# Substitutions in a minibinder against a 4Fe-4S ferredoxin-type protein

The target is a 4Fe-4S ferredoxin-type domain-containing protein.

Target sequence: MKVLELSGGFEVKVLWDRCKGCGYCIDICPRDVLDFSDALNRRGYHPPFAKHPQRCVGCRLCEVICPDFAIYIEERPGTENP

Starting binder sequence: GLSPEEIEREVARIVRSAESYEEIARRLREFIRRNGLESERGRRIVYMAAMLFIKDPGMSEEEALRRIREFLRAQ

Co-folded model of the target and the binder:
Amino acid sequence: MKVLELSGGFEVKVLWDRCKGCGYCIDICPRDVLDFSDALNRRGYHPPFAKHPQRCVGCRLCEVICPDFAIYIEERPGTENP
Amino acid sequence: GLSPEEIEREVARIVRSAESYEEIARRLREFIRRNGLESERGRRIVYMAAMLFIKDPGMSEEEALRRIREFLRAQ
Repeated sequence: MKVLELSGGFEVKVLWDRCKGCGYCIDICPRDVLDFSDALNRRGYHPPFAKHPQRCVGCRLCEVICPDFAIYIEERPGTENP
Repeated sequence: GLSPEEIEREVARIVRSAESYEEIARRLREFIRRNGLESERGRRIVYMAAMLFIKDPGMSEEEALRRIREFLRAQ
């Protein structure tokens, strides 16, 4: 097996139309992972996206703080070499 | 329920005593759940307190509370 725990990471997931664009998640992230997207959701807001996904350490501060429950962290399953 | 002062004090304790951002997030989530702070108002107080101490660990609790109360009035 050659794929190591090193490739395991965290994905930022956004429930696009639930977000109201408050920016709390962007502001609180200690790793500067997030920024406002250029696109508008159905409500007229710019939801966050992972601008620098490689910086995410999976702390979940963004998830905890979001008043709309629109962002969460999903740990990628570890991969074993096929 | 907890006053803004009580929330600020406990969030400050969490931020200052934790060894990682993950620990901060875990303990903040637990604090919110255990104290019934899942409402928008409750989370806003926790958010402001956490933000202030993560970004400025040396901020006095008096200054933090003043800013939190100002933030809440803007609503």

All structures and changes in binding described here are computed predictions, not measurements.

## Step 1: glutamate 8 to methionine, alanine 25 to glycine

Binder Glu8, in helix 1, has no stable target contact, while Ala25, in helix 2, rests against target Arg60 and Leu61. Do methionine at 8 and glycine at 25 weaken predicted binding?

Prediction: Yes, it is weaker. Met8 makes no lasting contact, and Gly25 only grazes target Cys59, Leu61 and Val64. Glycine may cost packing and helix stability, though neither substitution is tested alone.

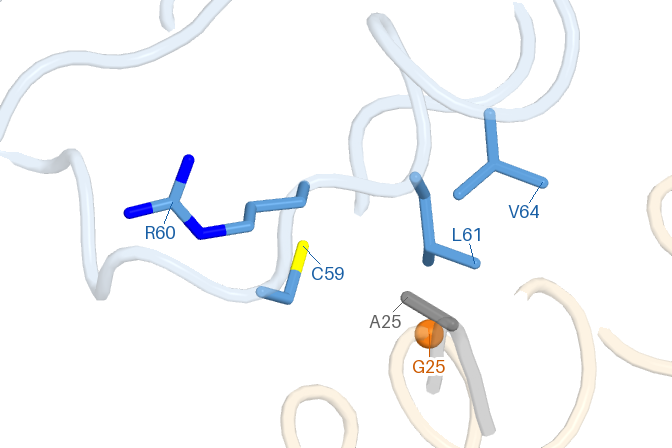
Alanine 25 to glycine, with the old side chain gray, the new residue orange, and target Cys59, Arg60, Leu61 and Val64 blue. Each close-up shows one of several predicted models, with close polar atoms joined by dashes; only those that persist from model to model count as bonds in the text.

## Step 2: glutamate 19 to serine

Glu19 lies in a binder loop and makes no lasting target contact. Would you expect serine here to help the binder engage?

Prediction: Yes, it should help greatly, and Ser19 is carried forward. Serine has no stable partner on the target either, so the contacts do not explain the gain.

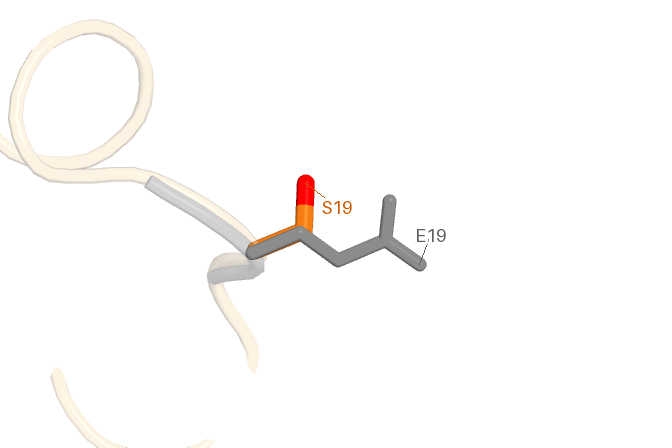
Glutamate 19 to serine, with no target residue near enough to draw.

## Step 3: methionine 51 to lysine, lysine 55 to glutamate

In binder helix 3, Met51 lies against target Asp27 and Ile28, while Lys55 has no consistent contact. Are lysine at 51 and glutamate at 55 likely to reinforce the interaction?

Prediction: Yes, it is likely reinforced, and both are kept. Lys51 forms a salt bridge with target Asp27, which may outweigh the repulsion from placing Glu55 near the same acid. Their separate effects are unknown.

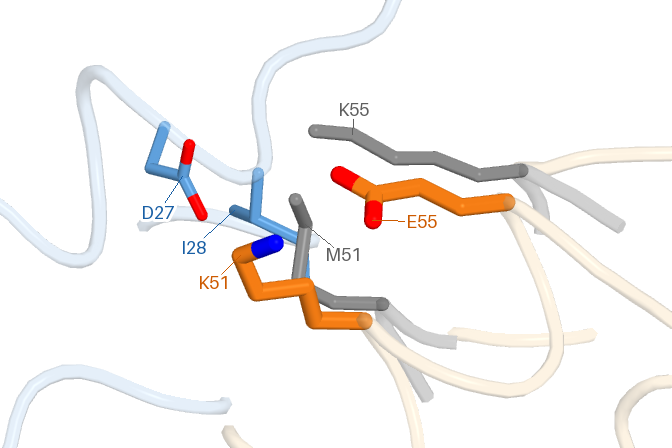
Methionine 51 to lysine and lysine 55 to glutamate, with target Asp27 and Ile28.

## Step 4: arginine 44 to valine

Binder Arg44, in helix 3, leans on target Tyr24. Does valine here make a weaker binder in the model?

Prediction: Yes, predicted binding is much weaker, and the binder cannot be placed reliably. Valine may be too short to reach Tyr24, and it suits a helix less well.

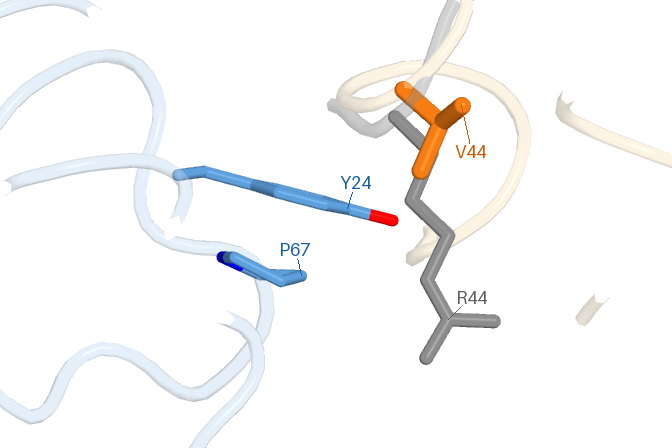
Arginine 44 to valine, overlaid on the earlier pose, with target Tyr24 and Pro67.

## Step 5: isoleucine 32 to leucine

Binder Ile32, in helix 2, just brushes target Val64. Would you expect leucine to improve engagement?

Prediction: Yes, it should help, and Leu32 joins the best design so far. Its touch on Val64 is still light, so contacts offer no explanation. Leucine's greater preference for helices may contribute.

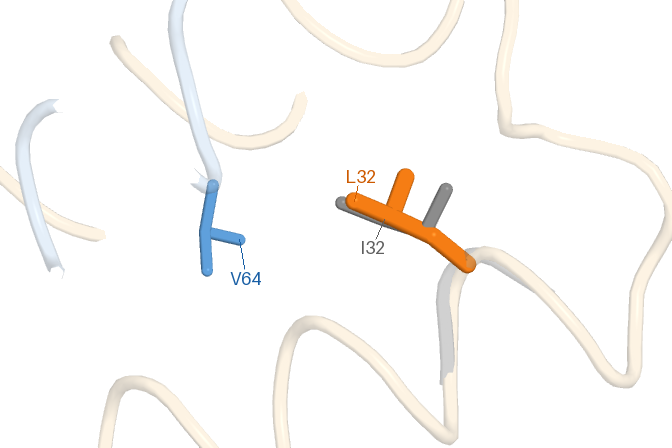
Isoleucine 32 to leucine, with target Val64.

## Step 6: glutamate 40 to aspartate, arginine 43 to glutamate

In binder helix 3, Glu40 touches target Pro67 near the like-charged Asp68. Binder Arg43 hydrogen-bonds to the backbone of target Glu63, Val64 and Cys66, and lies against Ile65, Cys66, Pro67 and Phe69. Are aspartate at 40 and glutamate at 43 likely to reinforce the interaction?

Prediction: No, it is likely undermined severely, and no dependable pose emerges. Glutamate cannot donate arginine's hydrogen bonds, a plausible cause, though Asp40 may share the blame.

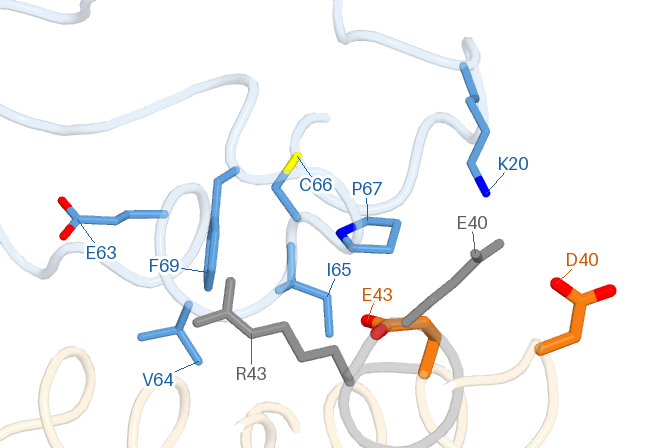
Arginine 43 to glutamate and glutamate 40 to aspartate, with target Lys20, Glu63 through Pro67, and Phe69.

## Step 7: glutamate 40 to serine

Binder Glu40 meets target Pro67, with its negative charge close to Asp68. Does serine here weaken predicted binding?

Prediction: No, it is about unchanged, and Glu40 stays. Ser40 still touches Pro67 and removes the like charge, suggesting that the repulsion costs little.

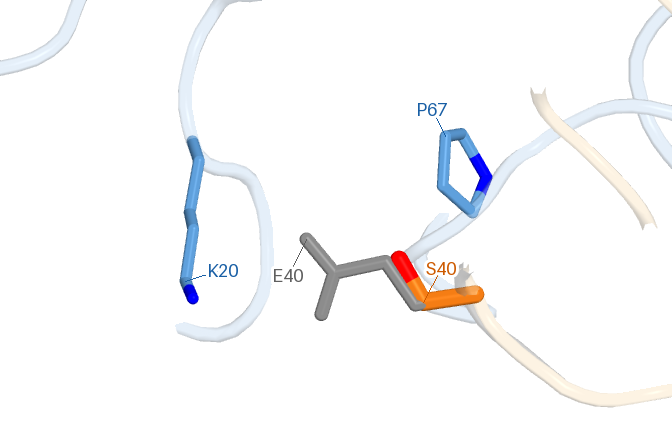
Glutamate 40 to serine, with target Lys20 and Pro67.

## Step 8: glutamate 22 to leucine, alanine 25 to isoleucine

In binder helix 2, Glu22 contacts target Cys59, and Ala25 fits against target Arg60 and Leu61. Would you expect leucine at 22 and isoleucine at 25 to help?

Prediction: No, they should greatly hinder engagement, and the binder's placement becomes uncertain. Isoleucine may crowd a space suited to alanine, but Leu22 could also be responsible.

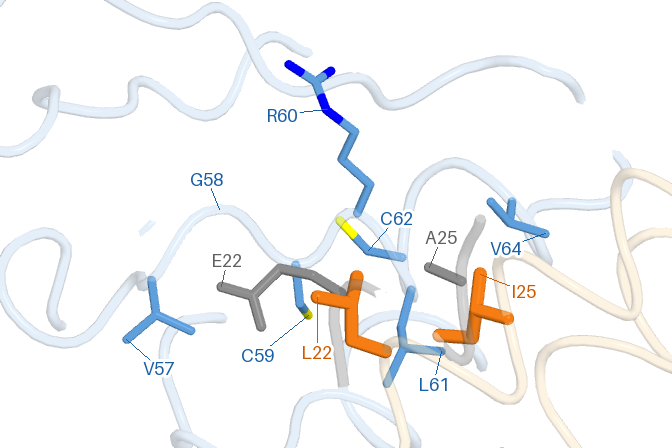
Alanine 25 to isoleucine and glutamate 22 to leucine, overlaid on the earlier pose, with target Val57 through Cys62 and Val64.

## Step 9: glutamate 40 to tyrosine, tyrosine 47 to tryptophan

Binder Glu40 touches target Pro67. Tyr47, also in helix 3, nestles among target Tyr24, Asp27, Ile28 and Ile65 and hydrogen-bonds to Asp27. Are tyrosine at 40 and tryptophan at 47 likely to reinforce the interaction?

Prediction: No, it is likely undermined badly. Tyr40 keeps the Pro67 contact, while Trp47 bonds to the backbone of Tyr24 but loses Asp27. Binder Arg43 loses its bonds to target Glu63 and Cys66 and its contact with Ile65, so either larger ring may shift the helix.

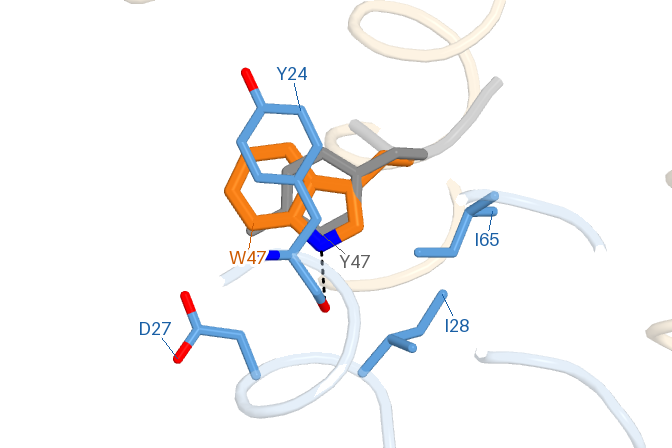
Tyrosine 47 to tryptophan, with target Tyr24, Asp27, Ile28 and Ile65.

## Step 10: glutamate 40 to tryptophan

Binder Glu40 sits by target Pro67 and Asp68. Does tryptophan here make a weaker binder in the model?

Prediction: Yes, computed binding is weaker. Trp40 rests on Pro67, but binder Arg43 loses contact with target Ile65, perhaps disturbed by its bulky neighbor.

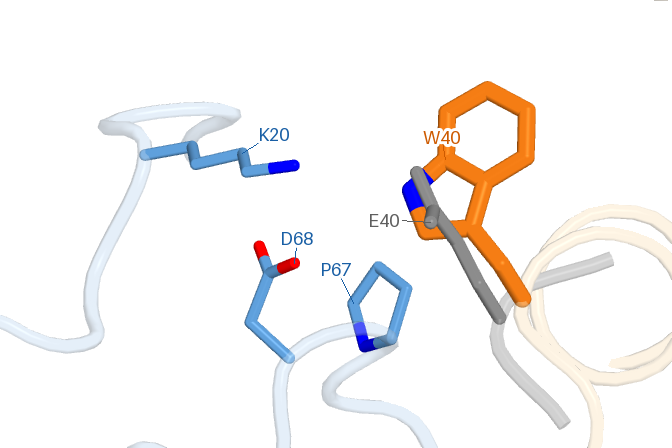
Glutamate 40 to tryptophan, with target Lys20, Pro67 and Asp68.

## Step 11: tyrosine 47 to methionine

Binder Tyr47 bonds to target Asp27 and lies against Tyr24, Ile28 and Ile65. Would you expect methionine to aid engagement?

Prediction: No, it should hinder it greatly. Met47 contacts target Ile28, Leu61, Val64 and Ile65 but gives up Tyr24 and Asp27. Binder Tyr21 loses target Leu61, and binder Arg43 loses target Glu63 and Pro67. Tyrosine's ring and hydroxyl probably help seat the wider interface.

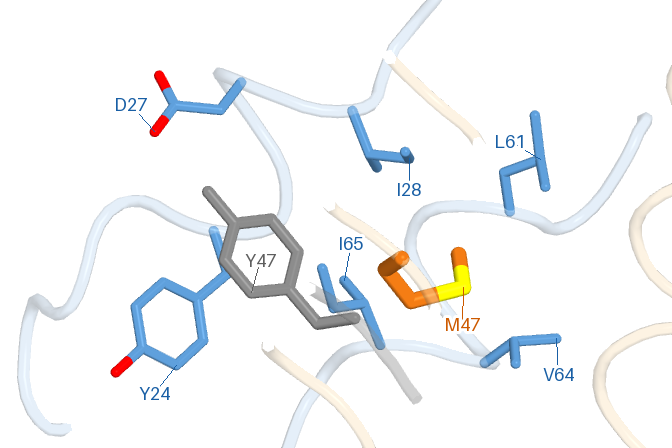
Tyrosine 47 to methionine, with target Tyr24, Asp27, Ile28, Leu61, Val64 and Ile65.

## Step 12: tyrosine 21 to isoleucine

Binder Tyr21, in helix 2, covers target Pro30, Cys59 and Leu61. Is isoleucine likely to reinforce the interaction?

Prediction: No, it is likely undermined. Ile21 reaches the same residues, but binder Ala25 loses target Arg60. A flat ring may fit this patch better than a branched side chain.

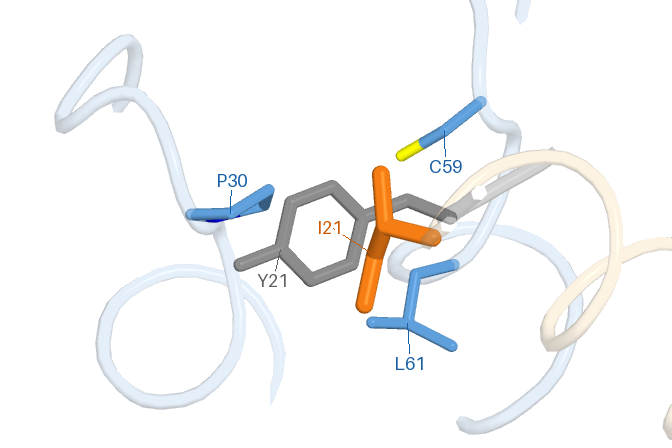
Tyrosine 21 to isoleucine, with target Pro30, Cys59 and Leu61.

## Step 13: glutamate 40 to aspartate, valine 46 to leucine

In binder helix 3, Glu40 contacts target Pro67, and Val46 skims target Ile65. Do aspartate at 40 and leucine at 46 weaken predicted binding?

Prediction: Yes, it is weaker. Leu46 settles against Ile65, while Asp40 leaves Pro67 yet stays near the charge of target Asp68. Binder Arg43 and Tyr47 lose target Ile65 and Ile28, respectively, so the pair may unsettle its neighbors.

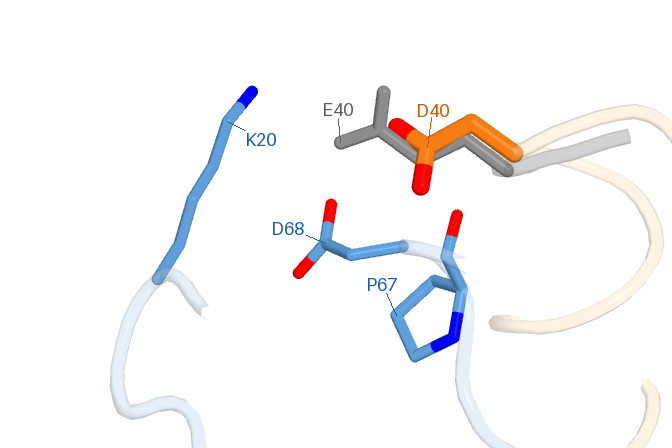
Glutamate 40 to aspartate, with target Lys20, Pro67 and Asp68.

## Step 14: leucine 28 to tryptophan, glutamate 40 to valine

Binder Leu28, in helix 2, lightly touches target Leu61 and Val64, while binder Glu40 meets target Pro67. Would you expect tryptophan at 28 and valine at 40 to help?

Prediction: No, they should hinder engagement severely, and no reliable pose results. Tryptophan might overfill its space, or valine might destabilize helix 3.

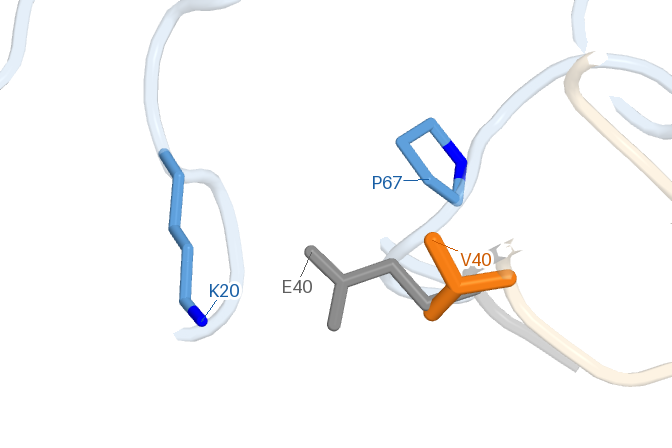
Glutamate 40 to valine, with target Lys20 and Pro67.

## Step 15: glutamate 22 to histidine

Binder Glu22 rests against target Cys59. Is histidine likely to reinforce the interaction?

Prediction: No, it is likely left much as it is, and Glu22 stays. His22 bonds to the backbone of target Val57 and touches Val57, Gly58 and Cys59, but binder Ala25 loses target Arg60. The gains and loss may cancel.

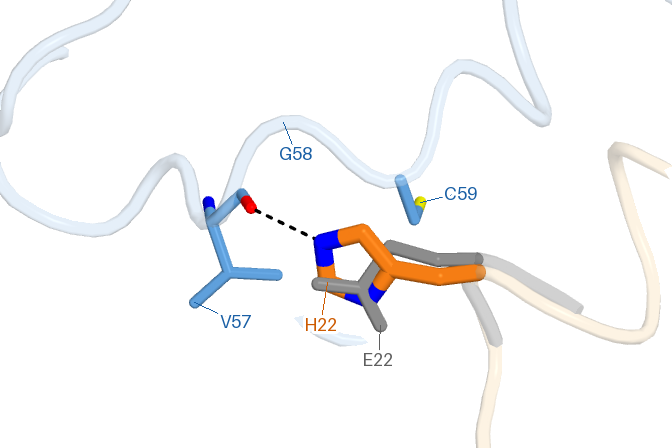
Glutamate 22 to histidine, with target Val57, Gly58 and Cys59.

## Step 16: glutamate 40 to isoleucine, valine 46 to arginine

Binder Glu40 contacts target Pro67, and binder Val46 grazes target Ile65. Do isoleucine at 40 and arginine at 46 weaken predicted binding?

Prediction: Yes, it is far weaker, and the pose is too uncertain to show contacts. Arginine may bring unwelcome bulk and charge to a nonpolar spot, though Ile40 could contribute.

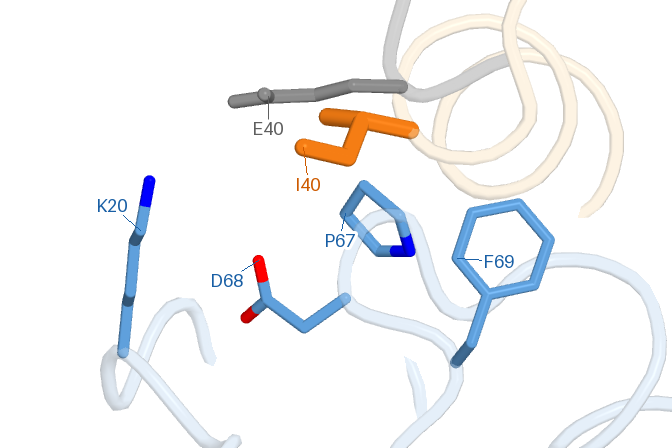
Glutamate 40 to isoleucine, overlaid on the earlier pose, with target Lys20, Pro67, Asp68 and Phe69.

## The resulting design

The best design overall combines glutamate 19 to serine, isoleucine 32 to leucine, methionine 51 to lysine and lysine 55 to glutamate. It is predicted to bind far better than the starting binder, through a confidently modelled interface.

Final binder sequence: GLSPEEIEREVARIVRSASSYEEIARRLREFLRRNGLESERGRRIVYMAAKLFIEDPGMSEEEALRRIREFLRAQ

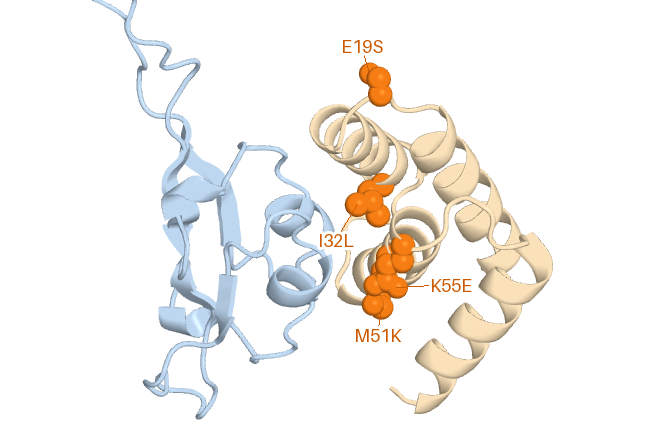
The whole final complex, with the target pale blue, the binder pale orange and the substituted side chains as orange spheres.

## What this target wants from a binder

On binder helix 3, the predictions favor arginine at 43 to bond with the target backbone, arginine at 44 to reach target Tyr24, and tyrosine at 47 to combine nonpolar packing with a bond to target Asp27. Lysine at 51, tested only alongside Glu55, complements that same acid.

On binder helix 2, they favor an aromatic ring at 21 over target Pro30, Cys59 and Leu61, and probably a compact alanine at 25. Binder Arg29 forms a salt bridge with target Glu63 but is never varied. Binder Ser19 and Leu32 are favored for reasons the contacts do not reveal.

Position 22 tolerates histidine, and position 40 tolerates serine. The predictions argue against tryptophan at 40, valine at 44 and loss of the ring at 21 or 47. Less certainly, because the evidence comes from paired substitutions, they disfavor an acid at 43, glycine at 25 and extra bulk at 25, 28, 46 or 47.